# Side-chain replacements in a minibinder against an Actinomycetes response regulator

The target is a response regulator from Actinomycetes.

Target sequence: MIVDDNVRFLRAAGALLEHEGITVVAVATNSAEALRRAGEFRPDVLLVDIELGQESGLDLTRRLTAAAPAPWSRVILMSAHSEDDFGGLIDASPALGFLAKPRLSGVAIRRLLGDGHGEPG

Starting binder: PSPEEREEILREEAEELLRQIDYIIREVKEALREARREGSSGEKIRTLKNLLSTLRRLKRKIKKDPRTAEEVRMRLFEVMMELLDAMDQ

This is the structural model for those sequences.
């Protein structure tokens, strides 16, 4: 699932990820829509833009990872800015990791998902 | 990571980018065919042709040097957004 207030980015990212074999089961442009659709579709992974219009993707991530009865544990933060611009807020977040939007790819997502699996080598 | 591991990661990224570029080339070619069939403006046709030229240049760039993967990926997202904008009209 991809959460971003930029509809142009949602369309482009969705098309590219689907071509790479990643199914995008839902998209959302704000926190309320994201929480509703996450409950409906139960995505395995959420990509959340930190700058979500007037809202914070960091706040949405906390709500997703604390959701009852079934929290989401695989949230990846995104931004048009580099990770350094957030001064450690990413590391303090319960998110699995961070991707700059221009670096979004199937390989990058799989690498972040693999880091937590205890893969040999 | 070792130099050999770094080389493999770069090769995997380049192969993924090549697949993405080829996909978008097909999408631009189809958009061009549809635009010509519909009698779309010369500006729209020129935009689509410029996108195709850009994609071919990006393909050559990543084939020549996989270390350009980050730059190519950034430009590829821009191309995709421009394509989708052009298709809205």
């Amino acid at each position: 699932m991809i959460v971003d207030d930029n509809v142009r980015f949602l369309r482009a990212a969705g098309a590219l990820l689907e071509h790479e074999g990643i199914t995008v089961v839902a998209v959302a442009t704000n926190s309320a829509e994201a929480l509703r659709r996450a409950g409906e579709f139960r995505p395995d992974v959420l990509l959340v833009d930190i700058e979500l219009g007037q809202e914070s993707g960091l706040d949405l991530t906390r709500r997703l990872t604390a959701a009852a009865p079934a929290p989401w544990s695989r949230v990846i933060l995104m931004s048009a800015h580099s990770e350094d611009d957030f001064g450690g807020l990413i590391d303090a977040s319960p998110a699995l990791g961070f991707l700059a939007k221009p670096r979004l790819s199937g390989v990058a997502i799989r690498r972040l998902l693999g880091d937590g699996h205890g893969e040999p080598g | 990571p070792s130099p050999e591991e770094r080389e493999e990661i770069l090769r995997e990224e380049a192969e993924e980018l090549l697949r993405q570029i080829d996909y978008i080339i097909r999408e631009v070619k189809e958009a061009l065919r549809e635009a010509r069939r519909e009698g779309s403006s010369g500006e729209k046709i020129r935009t689509l042709k410029n996108l195709l030229s850009t994609l071919r240049r990006l393909k050559r760039k990543i084939k020549k040097d996989p270390r350009t993967a980050e730059e190519v990926r950034m430009r590829l997202f821009e191309v995709m957004m421009e394509l989708l904008d052009a298709m809205d009209q």

Every structure and effect here comes from a model that predicts and rates the interface, not from measurement.

## Round 1: p.Tyr23Trp + p.Ile24Val

Carrying p.Tyr23Trp + p.Ile24Val, the binder is predicted to bind far better than the starting design. On binder helix 1, Tyr23 rests only against target His19, whereas Trp23 covers target Ala15, Leu16 and His19 and hydrogen-bonds to the histidine. Next door, Val24 gives up the contact that Ile24 makes with target Leu16.

The broader indole ring plausibly buries more nonpolar surface, but the replacements arrive together, so neither can take sole credit. Both go into the baseline, the best design so far.

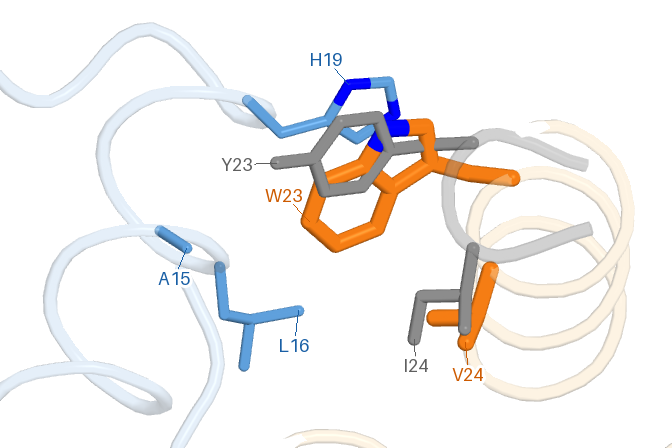
p.Tyr23Trp + p.Ile24Val, with old side chains gray, new ones orange, and target Ala15, Leu16 and His19 blue. Here and below, any dashes link polar atoms that lie close in one sampled model; the description keeps to bonds found in a majority of the models.

## Round 2: p.Met81Glu

The short version for p.Met81Glu: predicted binding is worse. Met81, on binder helix 3, lies against target Arg8. Glutamate keeps that contact and adds a salt bridge to Arg8 and a hydrogen bond to the backbone of target Phe9. A carboxylate has to shed water to enter an interface, and the new bonds may not repay that cost. Met81 stays.

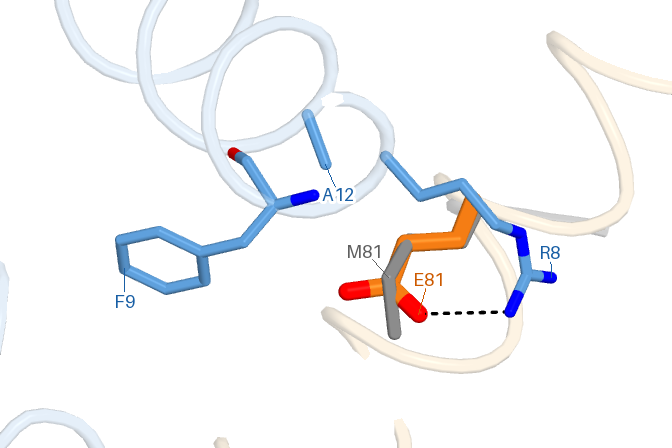
p.Met81Glu beside target Arg8, Phe9 and Ala12.

## Round 3: p.Trp23Gln

The p.Trp23Gln variant is modelled as binding less tightly than the baseline. Glutamine still touches target His19 but loses the hydrogen bond to it, along with the packing against target Ala15 and Leu16. Binder Glu27 picks up a hydrogen bond to that histidine and binder Met80 reaches target Ala15, apparently without making up the difference. This suggests that the patch suits a broad ring, and Trp23 is kept.

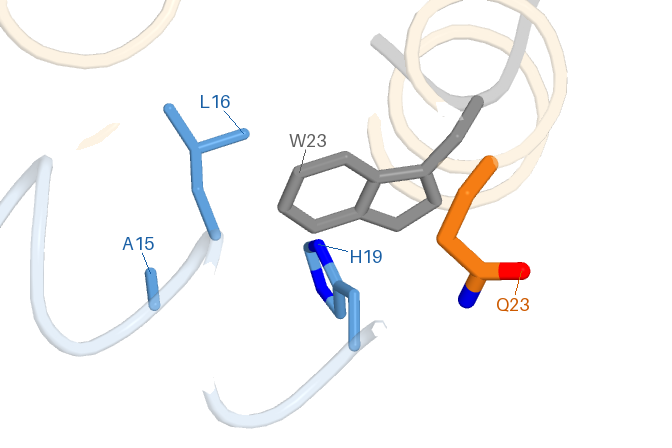
p.Trp23Gln with target Ala15, Leu16 and His19.

## Round 4: p.Met81Trp

p.Met81Trp: a far worse binder, by prediction. Methionine leans on target Arg8, but the tryptophan variant cannot be placed reliably on the target, so there are no new contacts to interpret. One reasonable inference is that a rigid double ring does not fit where a slim, flexible chain does. The baseline is unchanged.

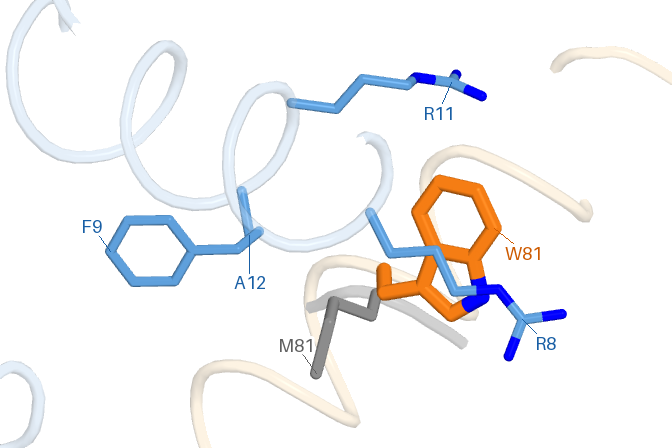
p.Met81Trp near target Arg8, Phe9, Arg11 and Ala12.

## Round 5: p.Phe77Glu

For p.Phe77Glu, the model expects binding to fall sharply. Phe77, on binder helix 3, sits among target Phe9, Ala12, Ala13, Leu16 and Leu104, all nonpolar. With glutamate there, no trustworthy arrangement of the complex emerges. The replacement probably removes a hydrophobic anchor while presenting a charge to a surface that cannot stabilize it. Phe77 remains.

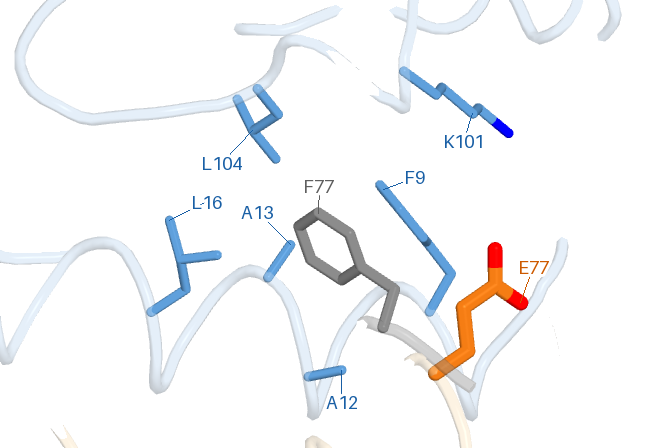
p.Phe77Glu among target Phe9, Ala12, Ala13, Leu16, Lys101 and Leu104.

## Round 6: p.Ala69Val

What p.Ala69Val does to predicted binding is improve it. Ala69, on binder helix 3, has no consistent contact with the target, and valine only grazes target Pro102. Further along the helix, binder Met74 gains packing against target Lys101.

The extra bulk may settle the helix against this target loop, although such small contact changes explain the gain only in part. Val69 joins Trp23 and Val24 in the baseline.

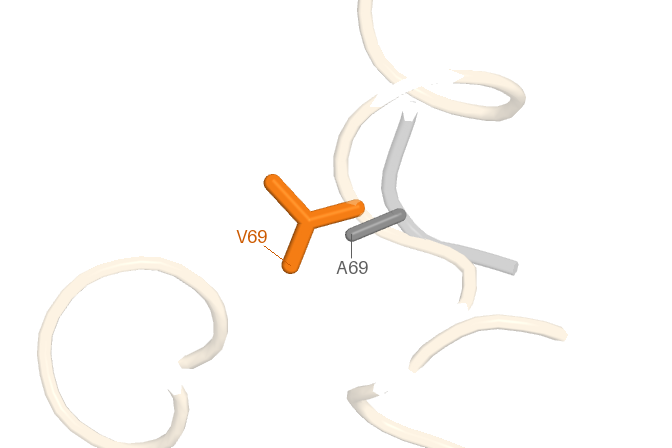
p.Ala69Val, with no target residue near enough to be drawn.

## Round 7: p.Glu16Tyr

With p.Glu16Tyr, the binder is expected to bind far worse than the baseline. Glu16, on binder helix 1, hydrogen-bonds to target Ser105 and to the backbone of target Val107, and packs against that valine. It also lies near the like-charged target Glu20.

Tyrosine turns that repulsion into a hydrogen bond and rests against all three residues, but the original hydrogen bonds disappear. Binder Glu70 and Met74 also lose their packing against target Pro102 and Lys101, respectively, so the bulky ring may be shifting the binder off the loop. Glu16 stays.

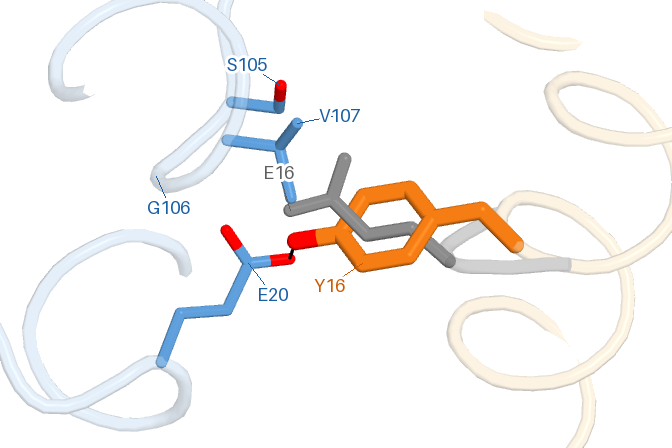
p.Glu16Tyr with target Glu20, Ser105, Gly106 and Val107.

## Round 8: p.Glu13Arg + p.Asp88Leu

In short, p.Glu13Arg + p.Asp88Leu gives much worse predicted binding. In the baseline, binder Glu13 on helix 1 forms salt bridges with target Arg103 and Arg111, while binder Asp88 on helix 3 pairs with target Arg11. The variant has no dependable docked structure.

Removing both acids and pointing a positive charge at the target's arginines is a likely cause, though the damage cannot be divided between the replacements. Neither is kept.

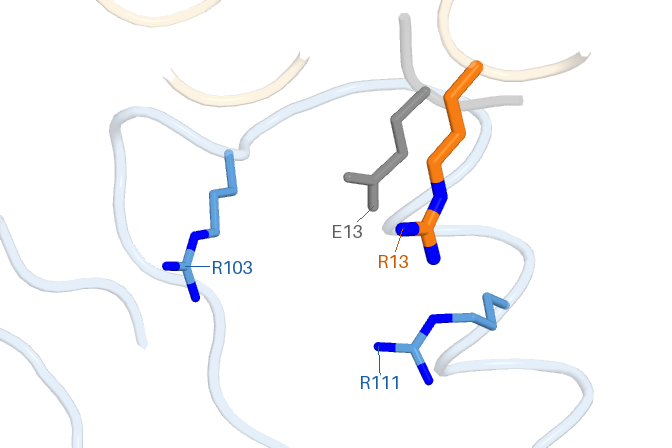
p.Glu13Arg beside target Arg103 and Arg111.

## Round 9: p.Phe77Thr + p.Met81Phe

The p.Phe77Thr + p.Met81Phe variant is computed to bind far less tightly than the baseline. Binder Phe77 normally fills the hydrophobic patch around target Phe9, Leu16 and Leu104, with binder Met81 against target Arg8 and Phe9. After the change, the model cannot place the binder with confidence.

Threonine is probably too small for the patch, and a ring one helical turn away may crowd its own site. Either or both could be responsible, and both are dropped.

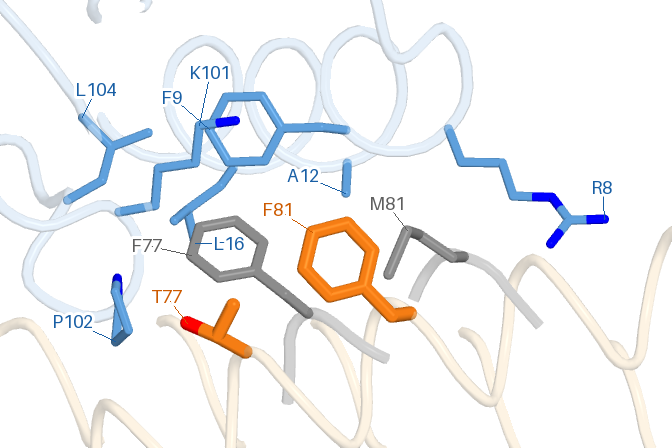
p.Phe77Thr + p.Met81Phe with target residues including Arg8, Phe9, Leu16 and Leu104.

## Round 10: p.Gln20Ser

p.Gln20Ser: a far better binder in the model. Gln20, on binder helix 1, packs against target Leu16 and Glu20 and hydrogen-bonds to the latter. Serine keeps only the hydrogen bond. Nearby, binder Glu13 now touches target Val107, and binder Glu16 gains packing against target Gly106 and a salt bridge to target Arg110. Binder Phe77 loses its contact with target Ala12.

The shorter side chain may let helix 1 sit closer to the target, so that its neighbors gain more than it gives up. Ser20 enters the baseline.

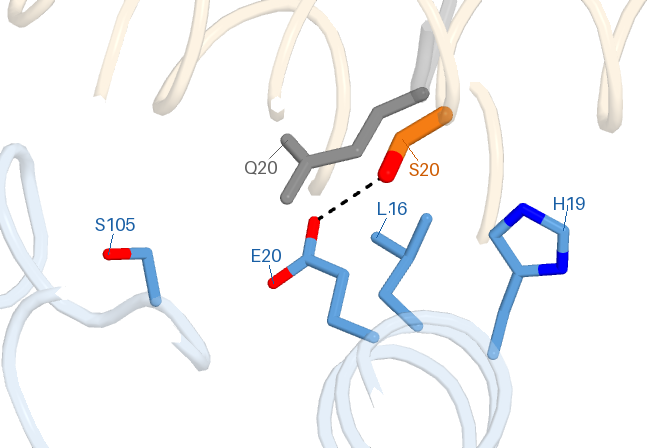
p.Gln20Ser near target Leu16, His19, Glu20 and Ser105.

## Round 11: p.Leu84Tyr

For p.Leu84Tyr, the model expects binding to hold. Leu84, on binder helix 3, contacts target Arg11, and tyrosine extends that to target Ala12 and Ala15. Binder Arg73 also gains packing against target Leu104 and a hydrogen bond to its backbone. The added contacts bring no clear benefit, for reasons the structure does not reveal, so Leu84 stays.

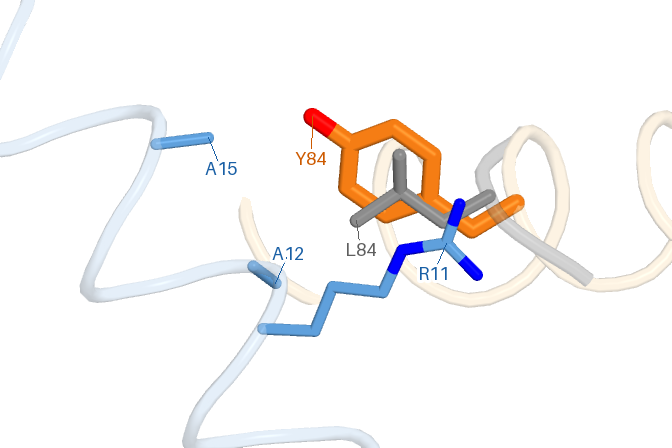
p.Leu84Tyr alongside target Arg11, Ala12 and Ala15.

## Round 12: p.Arg6Asn + p.Leu10Arg

What p.Arg6Asn + p.Leu10Arg does to computed binding is essentially nothing. Neither original residue on binder helix 1 engages the target consistently, and nor does Asn6. Binder Arg10 comes near target Arg103, but the like charges seem tolerated, perhaps because water screens them. The baseline stands.

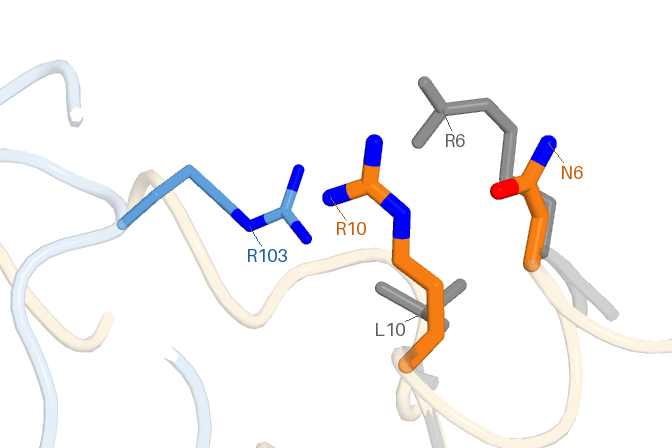
p.Arg6Asn + p.Leu10Arg with target Arg103.

## Round 13: p.Arg6Lys + p.Ile9Val

Carrying p.Arg6Lys + p.Ile9Val, the binder is predicted to bind like the baseline. Position 6 on binder helix 1 has no lasting target contact with either residue, and Val9 touches target Arg111 as Ile9 does. Both replacements are conservative and leave the contacts intact, which fits the outcome. Neither is carried forward.

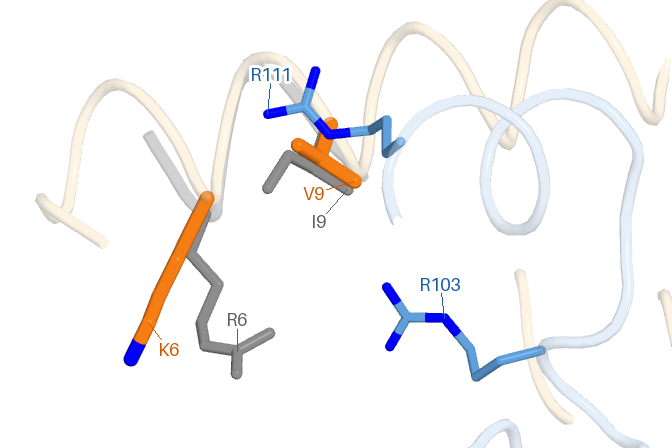
p.Arg6Lys + p.Ile9Val with target Arg103 and Arg111.

## Round 14: p.Ile9Glu

The short version for p.Ile9Glu: no change in binding is expected. Glutamate keeps isoleucine's packing against target Arg111 and adds a salt bridge to it. Binder Glu13 also pairs with that arginine but loses contact with target Val107. Surface salt bridges often yield little because water already stabilizes both partners, which may be the case here. Ile9 remains.

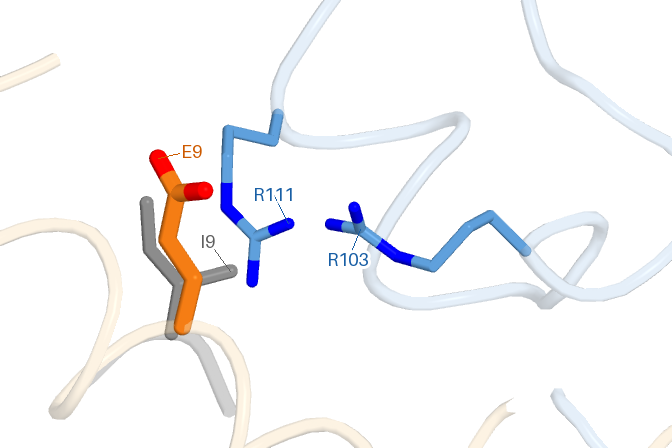
p.Ile9Glu near target Arg103 and Arg111.

## Round 15: p.Leu10Ile

The p.Leu10Ile variant is modelled as binding about as tightly as the baseline. Neither isomer holds a contact with the target from binder position 10. A salt bridge between binder Glu13 and target Arg111 appears again, and again makes no evident difference. Leu10 is retained.

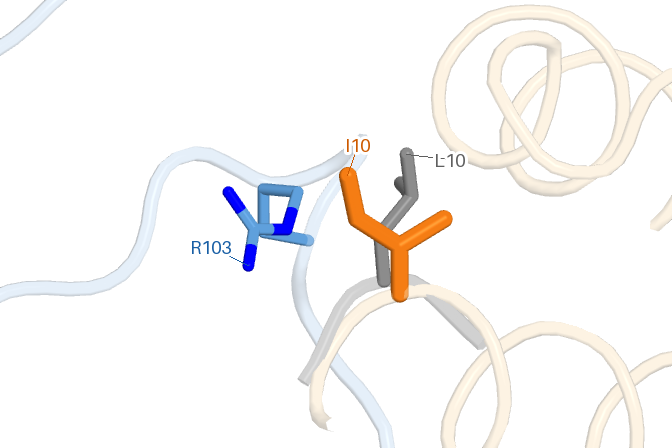
p.Leu10Ile with target Arg103.

## Round 16: p.Phe77Arg + p.Asp85Thr

p.Phe77Arg + p.Asp85Thr: a far worse binder, as computed. On binder helix 3, Phe77 nestles against target Phe9, Ala13, Leu16 and Leu104, and Asp85 forms a salt bridge with target Arg8. The variant's placement is too uncertain for its contacts to be read.

A charge in the hydrophobic patch recalls round 5, but losing the acid could contribute too. The baseline keeps both original residues.

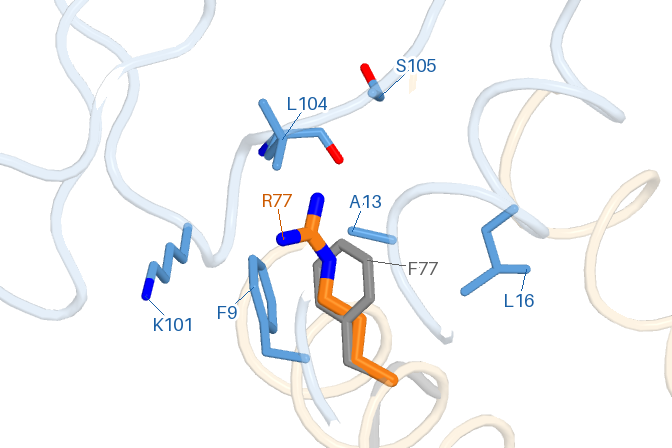
p.Phe77Arg laid onto the baseline's pose, with target Phe9, Ala13, Leu16, Lys101, Leu104 and Ser105.

## Round 17: p.Glu16Leu

For p.Glu16Leu, the model expects binding to stay level. Leucine preserves glutamate's packing against target Glu20, Gly106 and Val107. It gives up the hydrogen bonds to target Ser105 and the Gly106 and Val107 backbone, plus the salt bridge to target Arg110. Binder Glu13 trades its salt bridge with target Arg103 for a hydrogen bond to target Ser105, and binder Arg73 bonds to the backbone of target Leu104.

These new bonds, with relief from repulsion by target Glu20, may offset the losses. Set beside round 7, this suggests that shape matters more than charge here, although the baselines differ. Glu16 stays.

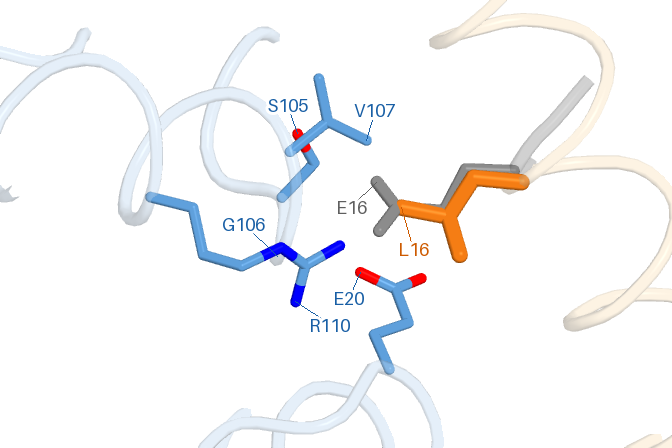
p.Glu16Leu among target Glu20, Ser105, Gly106, Val107 and Arg110.

## Round 18: p.Leu84Phe

What p.Leu84Phe does to predicted binding is next to nothing. Binder Leu84 touches target Arg11, and phenylalanine also reaches target Ala12 and Ala15, as tyrosine does. The site seems to have room for a ring without rewarding one, so the replacement is not adopted.

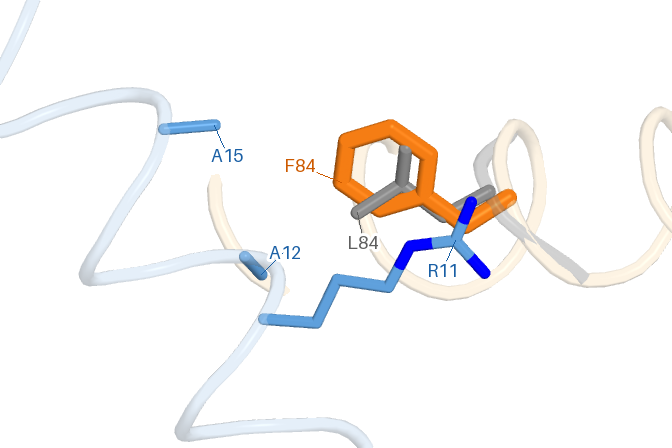
p.Leu84Phe alongside target Arg11, Ala12 and Ala15.

## The final design: p.Gln20Ser + p.Tyr23Trp + p.Ile24Val + p.Ala69Val

The best design overall is the baseline from round 10. It is predicted to bind far better than the start, and its interface is modelled with confidence.

Final binder: PSPEEREEILREEAEELLRSIDWVIREVKEALREARREGSSGEKIRTLKNLLSTLRRLKRKIKKDPRTVEEVRMRLFEVMMELLDAMDQ

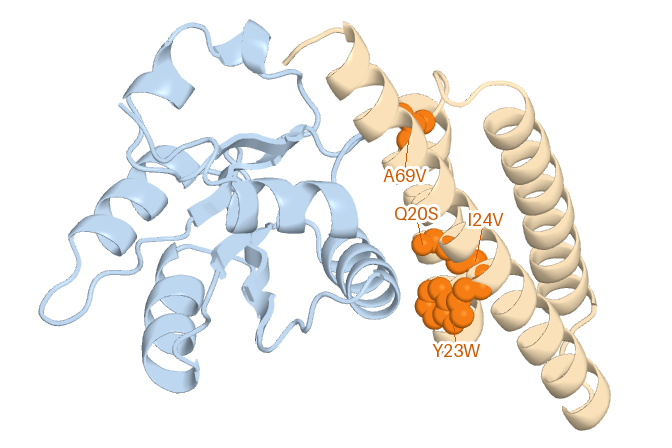
The whole final complex, with the target pale blue, the binder pale orange, and side chains that differ from the start as orange spheres.

## What this target wants from a binder

The predictions favor a hydrophobic center built on two binder aromatics: Phe77 against target Phe9, Ala13, Leu16 and Leu104, and Trp23 across target Ala15, Leu16 and His19. Around them, they favor a small hydrogen-bonding serine at binder position 20, valine at 69 and flexible methionine at 81. Position 16 accepts glutamate or leucine, while Val24 is never tested alone.

The preferred design also meets the target's arginines with acids: binder Glu13 and Glu70 at target Arg103, binder Asp85 at target Arg8, and binder Asp88 at target Arg11. Their individual worth is unresolved. Binder positions 6, 9, 10 and 84 tolerate the replacements tried but gain nothing clear from them.

On the binder, the predictions argue against a charge at 77, glutamate or tryptophan at 81, tyrosine at 16 and glutamine at 23. They also disfavor Thr77 with Phe81, and Arg13 with Leu88. Overall, they appear to favor side chains that let both binder helices sit well on the target over those that merely add local contacts.